# Nanobody mutations at the surface of a Streptomyces DUF5753 protein

The target is a DUF5753 domain-containing protein from Streptomyces, and the sequence used may represent only one domain. Its site combines strand residues, adjoining loops and a helical arginine. The binder is a 125-residue nanobody (VHH). All structures and binding effects here are computational predictions, not experimental measurements.

Target sequence: MAAENGAGTPGSVIREWQSVLAEPSGVIDPALARAAHANPRLSSLFPLISHGSLQFSRCTRPPWSRDVPSLFRRHDGRFSVIRLLETGESGHRYVGVADTAPEAVALLSAALPEDWGPAIEGAADEL

Starting nanobody: EVQLQASGGGFVQPGGSLRLSCAASGYTSDVLLIGWFRQAPGKEREFVSAIMLVDPGIKYYADSVKGRFTISRDNSKNTVYLQMNSLRAEDTATYYCAPSKRFAGSNRPSAYGYWGQGTQVTVSS

The predicted pose of the binder on its target:
């Protein structure tokens, strides 16, 4: 399919977000899911849920891109932004913490390279 | 490889408290979590609690221990603690701590590496 370039978000990404937003509150914090979906940069990426965290991929099939930070709800009710799948010192992995879901989403969005666009149909090696 | 030593077990009456320790000589940069599991005789090893090393504010608890157990980390001592309050007879088990390099499946024994010796907790009248 040649039409995905530029502004278009693939239909598979849109459908996956519908699934994430429909999950029960015990699976993902609804405030976190809604805040991430409301952000134009993150809503154009493929969402993944793992153990209450919200993860993202720049492609729609495994292997995942593994280069987007993940969002977590902390035990104290705050939200952390962490690069789970990258190697390096602990400080490199830790992007930040915020008091609210929208603020954590903003931290994540600001950490993304400006030239990254919507996820592509396919796997990480096609990026 | 990471070597973990669990300690602090003992005998306690129902309603009592114990604090378990999980000490390491050091963690490699790819260890993500430290988890506690327990195993009673004749039962499978089950998840109790886990803490993320890079962000100790990210913690997980099995439903059976929520509100009674608290996991924490002392960064200055490379030690993870499990504070167990309001203990019940069904908490009787050998408790193990283990490192995990994976986030996915972190509530499953298969996500964890070396298990070490464990420490016995016995809750009895």
């Amino acid at each position: 399919m040649a039409a995905e370039n530029g502004a278009g978000t693939p239909g598979s990404v849109i459908r996956e977000w519908q699934s994430v937003l429909a999950e029960p509150s015990g699976v993902i914090d609804p405030a976190l899911a809604r805040a991430a979906h409301a952000n134009p940069r993150l809503s154009s990426l493929f969402p993944l849920i793992s153990h209450g965290s919200l993860q993202f991929s720049r492609c729609t099939r495994p292997p995942w891109s593994r280069d987007v930070p993940s969002l977590f709800r902390r035990h104290d009710g705050r939200f952390s932004v962490i690069r789970l799948l990258e190697t390096g010192e602990s400080g490199h992995r830790y992007v930040g913490v915020a008091d609210t879901a929208p603020e954590a989403v903003a931290l994540l969005s600001a950490a993304l390279p400006e030239d990254w666009g919507p996820a592509i149909e396919g796997a990480a090696d096609e990026l | 490889e990471v070597q973990l030593q669990a300690s602090g077990g003992g005998f306690v009456q129902p309603g009592g408290s114990l604090r378990l320790s999980c000490a390491a000589s050091g963690y490699t940069s790819d260890v993500l979590l430290i988890g506690w599991f327990r195993q009673a005789p004749g039962k499978e090893r089950e998840f109790v609690s886990a803490i993320m090393l890079v962000d100790p504010g990210i913690k997980y608890y099995a439903d059976s221990v929520k509100g009674r157990f608290t996991i924490s980390r002392d960064n200055s001592k490379n030690t993870v603690y499990l504070q167990m309050n309001s203990l019940r007879a069904e908490d009787t088990a050998t408790y193990y701590c283990a490192p995990s390099k994976r986030f996915a499946g972190s509530n499953r024994p298969s996500a964890y590496g070396y298990w070490g010796q464990g420490t016995q907790v016995t809750v009895s009248s």

Numbering is sequential along each chain and follows no antibody scheme. Residues belong to the binder unless assigned to the target. Each variant is built on and compared with the incumbent, the best design so far.

Initially, M52, V54 and I58 of CDR2 cover target F72, I82 and Y94. D55 forms a salt bridge with target R74 and a hydrogen bond with target S80, while the G57 backbone bonds to that of target H75. In CDR3, F103 lies against target S50, H51, S53, F72 and L84, and the G105 backbone bonds to target H51. In CDR1, the S29 backbone bonds to target R93.

## CDR2 and the neighbouring loops

Here is what D30Q+G57S does to the binder: it lowers predicted affinity. Q30 in CDR1 only grazes the target, as the aspartate did. S57 keeps the backbone bond and adds packing and a hydrogen bond with target R74, but G105 loses its bond to target H51. The added contacts bring no net benefit, and neither mutation can be blamed alone.

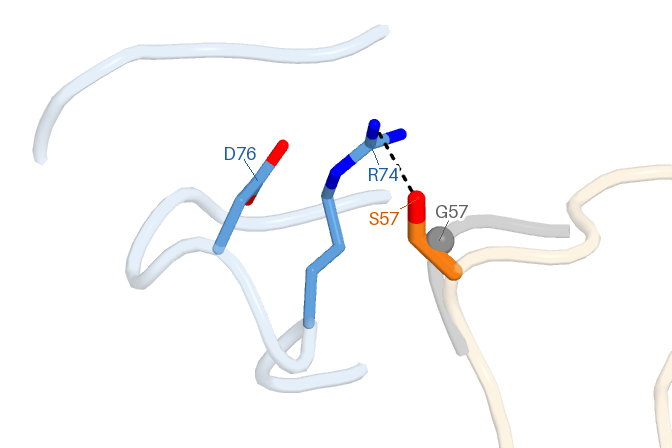
G57S near target R74 and D76, with the old side chain gray, the new one orange and target residues blue. Dashes in these pictures mark polar contacts in a single prediction; the discussion ignores those that don't recur across predictions.

If V54T+G57W+F103L is made, the binder is predicted to bind far worse. No reliable binding arrangement emerges. Threonine puts a hydroxyl where valine met target I82 and Y94, tryptophan adds bulk beside a backbone bond, and leucine removes the CDR3 ring. Any of these could contribute.

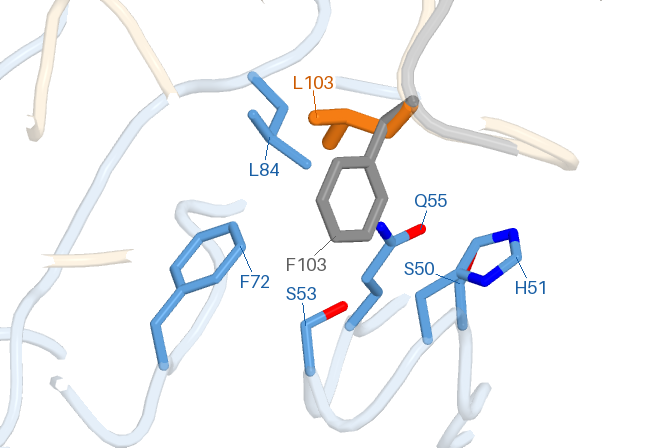
F103L superimposed on the earlier pose, with target S50, H51, S53, F72 and L84.

For D55E+F103V, the computed result is a large loss relative to the incumbent, again without a dependable pose. Glutamate retains the charge, but its extra methylene may misalign the carboxylate between target R74 and S80. Valine probably cannot span the surface that phenylalanine covered.

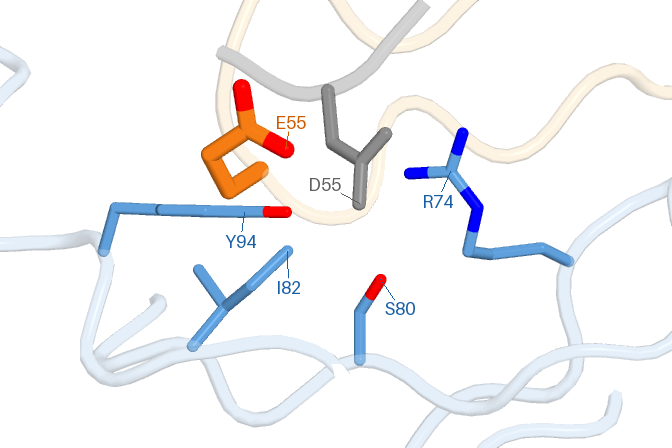
D55E superimposed on the earlier pose, with target R74, S80, I82 and Y94.

When K59T+F103G+A104P is modelled, the complex is strongly destabilized. T59 scarcely reaches target H75, on which the lysine rested, and P104 makes only glancing contact. G103 gives up the ring's packing, the pose moves, and V54 leaves target Y94. Losing the ring is a plausible main cause, though it is not isolated.

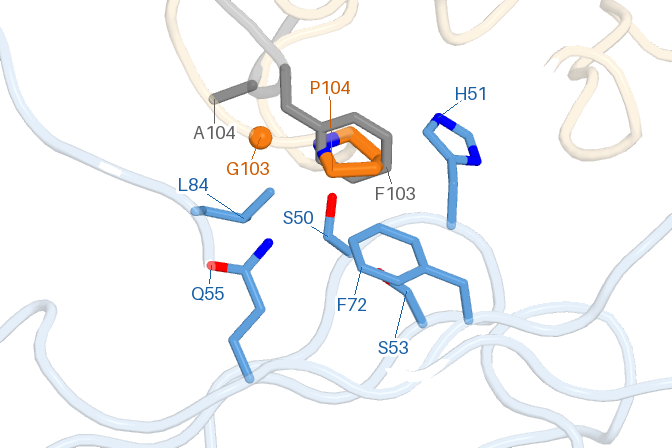
F103G+A104P with target S50, H51, S53, Q55, F72 and L84.

D55E+G57A+G105P sharply lowers predicted affinity and leaves the pose uncertain. The acid facing target R74 is lengthened again, and two glycines whose backbones bonded to target H75 and H51 become less flexible. Proline also lacks an amide hydrogen to donate.

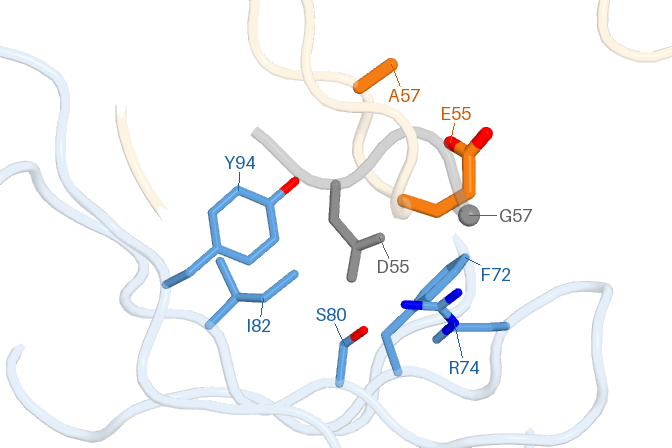
D55E+G57A with target F72, R74, S80, I82 and Y94.

## CDR3 at target H51

With R102D+S106T+N107D, the binder is expected to bind better, and this variant becomes the incumbent. The added methyl of T106 may help it settle against target H51, which serine only brushed. The backbone bond to that histidine passes from G105 to A104. Position 102 has no persistent target contact before or after, and position 107 stays marginal, so contacts do not reveal whether the added negative charge helps.

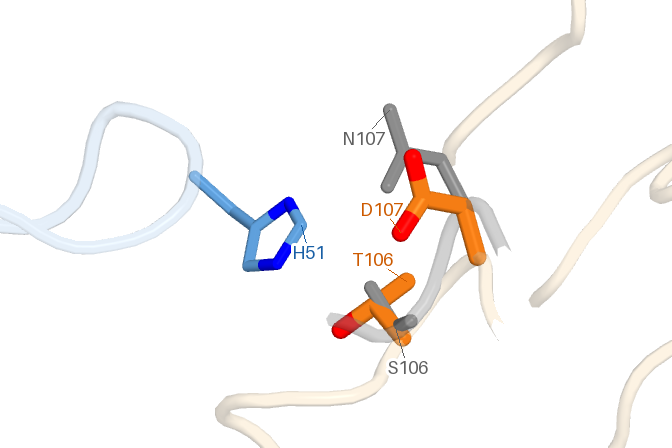
S106T+N107D beside target H51.

## The CDR2 face and adjacent CDR1

G57R+I58T+G105S gives a large predicted loss against the new incumbent, with no trustworthy pose. Arginine brings positive charge near target R74, and threonine weakens the hydrophobic surface that I58 offered target F72. G105 was by now only lightly engaged, although serine could alter its loop's shape.

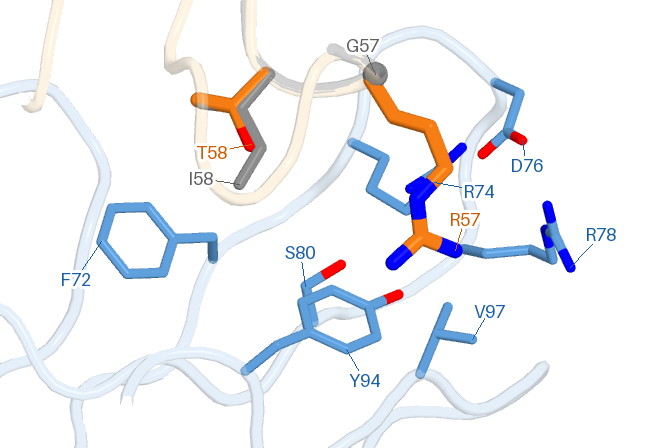
G57R+I58T superimposed on the earlier pose, with target F72, R74, D76 and S80.

Modelling M52F+A104P+T106S greatly destabilizes the complex. F52 retains the methionine's contacts and adds target L84, but V54 loses target I82 and Y94, and L32 loses target R93. The rigid ring may hold its neighbours away from the surface. Meanwhile, proline removes the A104 backbone bond to target H51, and S106 gives up the threonine's packing there.

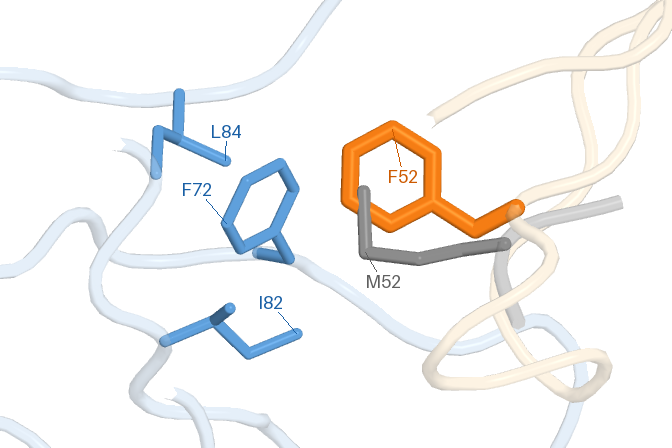
M52F with target F72, I82 and L84.

D55A+D107G greatly reduces predicted affinity, and the binder finds no credible placement. Alanine can form neither the salt bridge to target R74 nor the side-chain bond to target S80. Because D107 hardly contacted the target, losing the carboxylate at 55 is the likelier explanation.

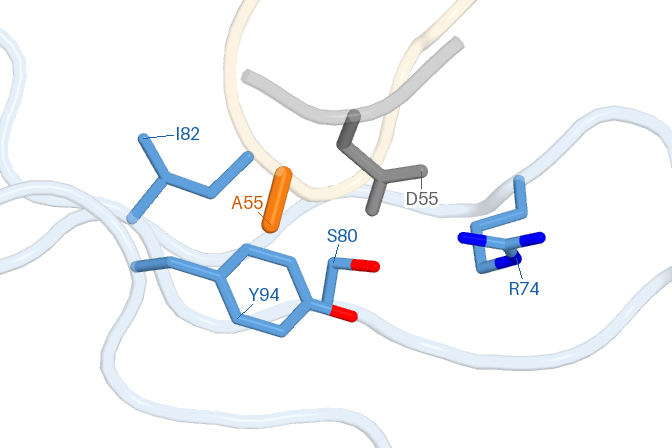
D55A superimposed on the earlier pose, with target R74, S80, I82 and Y94.

If L32W+V54I+T106G is made, binding is predicted to be much weaker. In CDR1, W32 extends the leucine's contacts with target L84 and R93 to target I82 and R83, and bonds to the target L84 backbone. I54 adds target R93. However, G106 trades packing on target H51 for a backbone bond, and F103 loses target H51 and S53. Extra bulk on one side may unseat CDR3 on the other, or the glycine may loosen that loop directly.

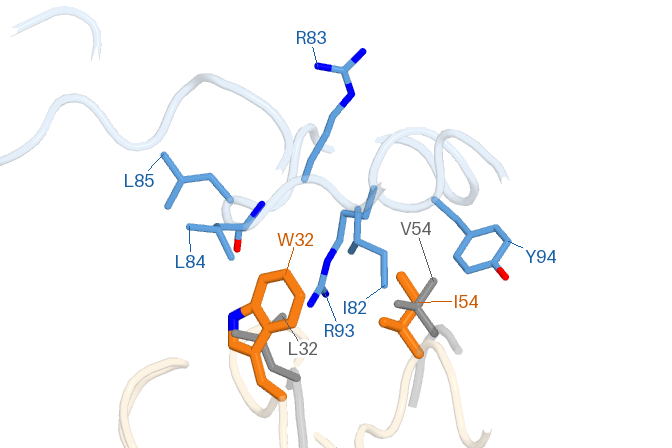
L32W+V54I with target I82, R83, L84, R93 and Y94.

## The edges at target H75 and H51

For G57N+D107V, the computed result is approximate parity with the incumbent, which is retained. N57 keeps the backbone bond to target H75 and leans on target R74. V107 packs against target H51, and D55 gains a hydrogen bond to target Y94. Both positions appear to tolerate these side chains, although opposing effects could cancel.

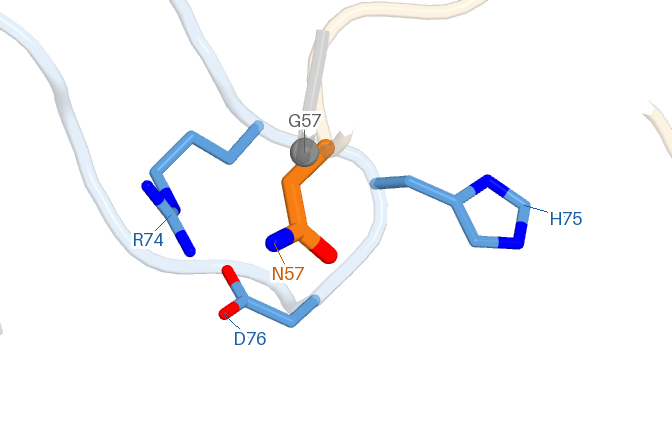
G57N with target R74, H75 and D76.

When G57E+T106I is modelled, the complex is stabilized, and both mutations are carried forward in a new incumbent. E57 preserves the bond to target H75, lies along target R74 and D76, and hydrogen-bonds to the target D76 backbone. Its charge is close to that of target D76, a repulsion perhaps offset by the nearby arginine. I106 offers target H51 a larger nonpolar surface than threonine did. The two contributions cannot be separated.

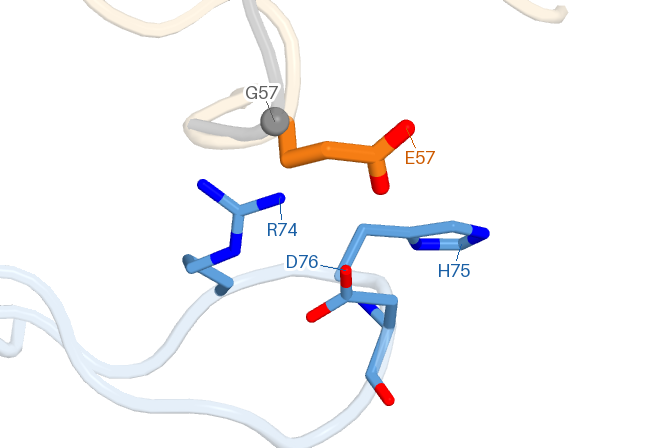
G57E with target R74, H75 and D76.

## Around the hydrophobic patch at target F72 and L84

D55P+I58L lowers predicted affinity steeply, and no convincing pose remains. Proline removes the interactions with target R74 and S80 and constrains the CDR2 backbone. Leucine changes the branching of the side chain on target F72. The outcome resembles that of the other variants replacing D55, so it says little about leucine itself.

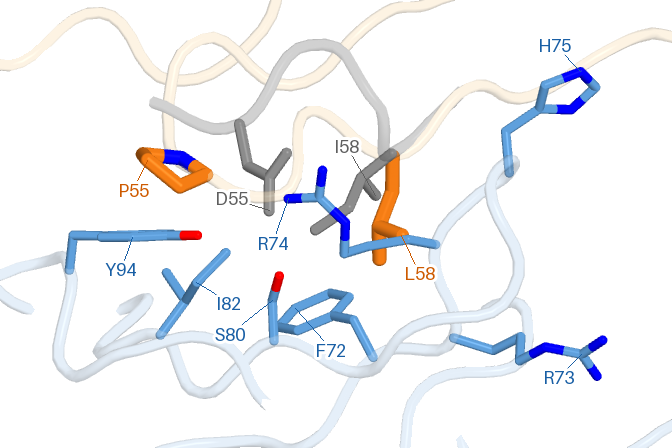
D55P+I58L superimposed on the earlier pose, with target F72, R74, S80 and Y94.

With D30N+L32W+D107L, the binder is expected to bind far worse. N30 loses the aspartate's faint contact with target R93, W32 adds target L85, and L107 packs against target H51. Elsewhere, M52 separates from target I82, E57 loses its bond to the target D76 backbone, and F103 leaves target H51. Both W32 variants thus disturb F103, suggesting that the indole is too large for this arrangement.

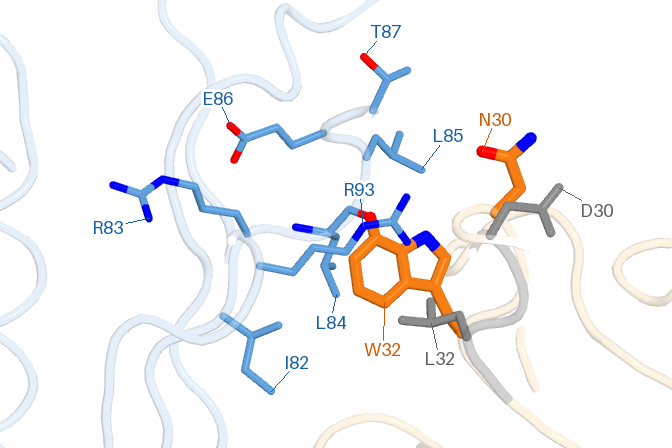
L32W+D30N with target I82, L84, L85 and R93.

M52L+E57G+F103L yields a predicted loss relative to the incumbent. L52 holds target F72 but not I82, and G57 retains only the backbone bond. L103 still reaches target F72 and L84 but abandons target S50, H51 and S53. Leucine therefore permits a pose here, while apparently replacing only part of the ring's surface.

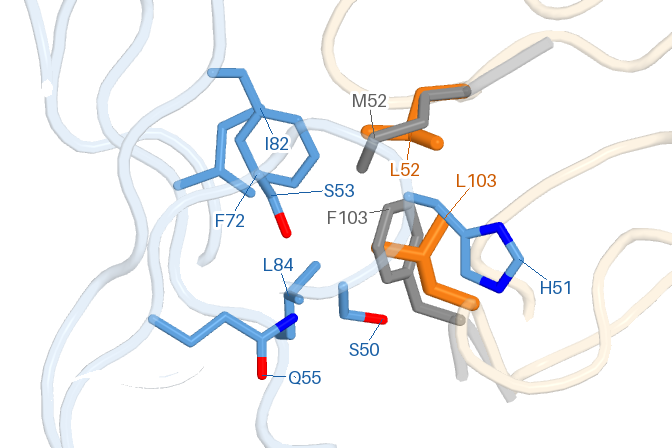
F103L+M52L with target S50, H51, S53, F72, I82 and L84.

In the model, E57K+F103H severely destabilizes the complex and leaves its arrangement unresolved. Lysine reverses the charge beside target R74, recalling the arginine variant. Histidine keeps a ring, but a smaller and more polar one that probably suits target F72 and L84 less well.

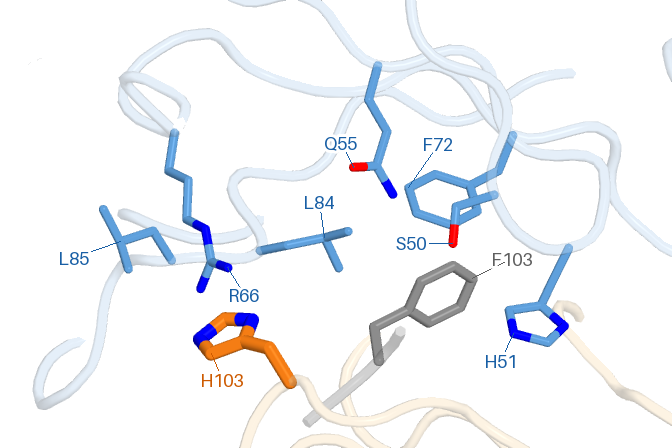
F103H superimposed on the earlier pose, with target S50, H51, F72 and L84.

## The resulting interface

The best design is the G57E+T106I variant, which differs from the start by G57E+R102D+S106I+N107D. It is predicted to bind far better than the starting nanobody, and its modelled interface is confident.

Final nanobody: EVQLQASGGGFVQPGGSLRLSCAASGYTSDVLLIGWFRQAPGKEREFVSAIMLVDPEIKYYADSVKGRFTISRDNSKNTVYLQMNSLRAEDTATYYCAPSKDFAGIDRPSAYGYWGQGTQVTVSS

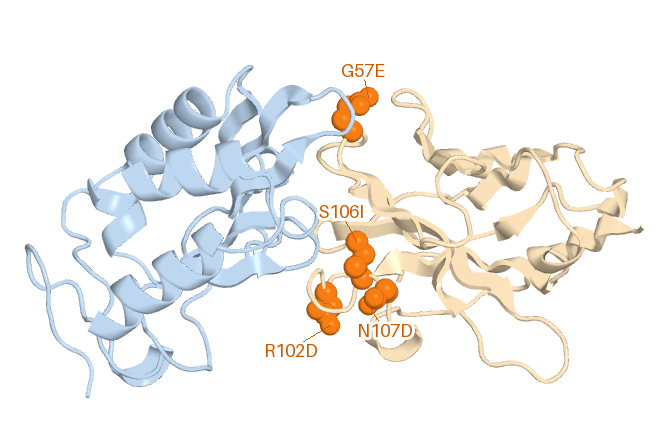
The final complex, with the target pale blue, the binder pale orange and side chains that differ from the start as orange spheres.

Because every variant combines mutations, preferences at single positions remain inferences. The predictions favor phenylalanine at 103, spanning target H51, F72 and L84, and aspartate at 55, linking target R74 and S80. Every variant replacing either fares worse. Around them, they favor the moderately sized hydrophobic residues L32, M52, V54 and I58 against target F72, I82, L84, R93 and Y94.

At the edges, the predictions favor glutamate at 57, with its backbone bond to target H75 intact, together with isoleucine at 106 against target H51. That histidine also bonds to the A104 backbone and contacts framework Y60. The changes to avoid are positive charge or tryptophan at 57, proline at 55, 104 or 105, shrinking residue 106, and large rings at 32 or 52, whose extra contacts come with losses elsewhere in the interface.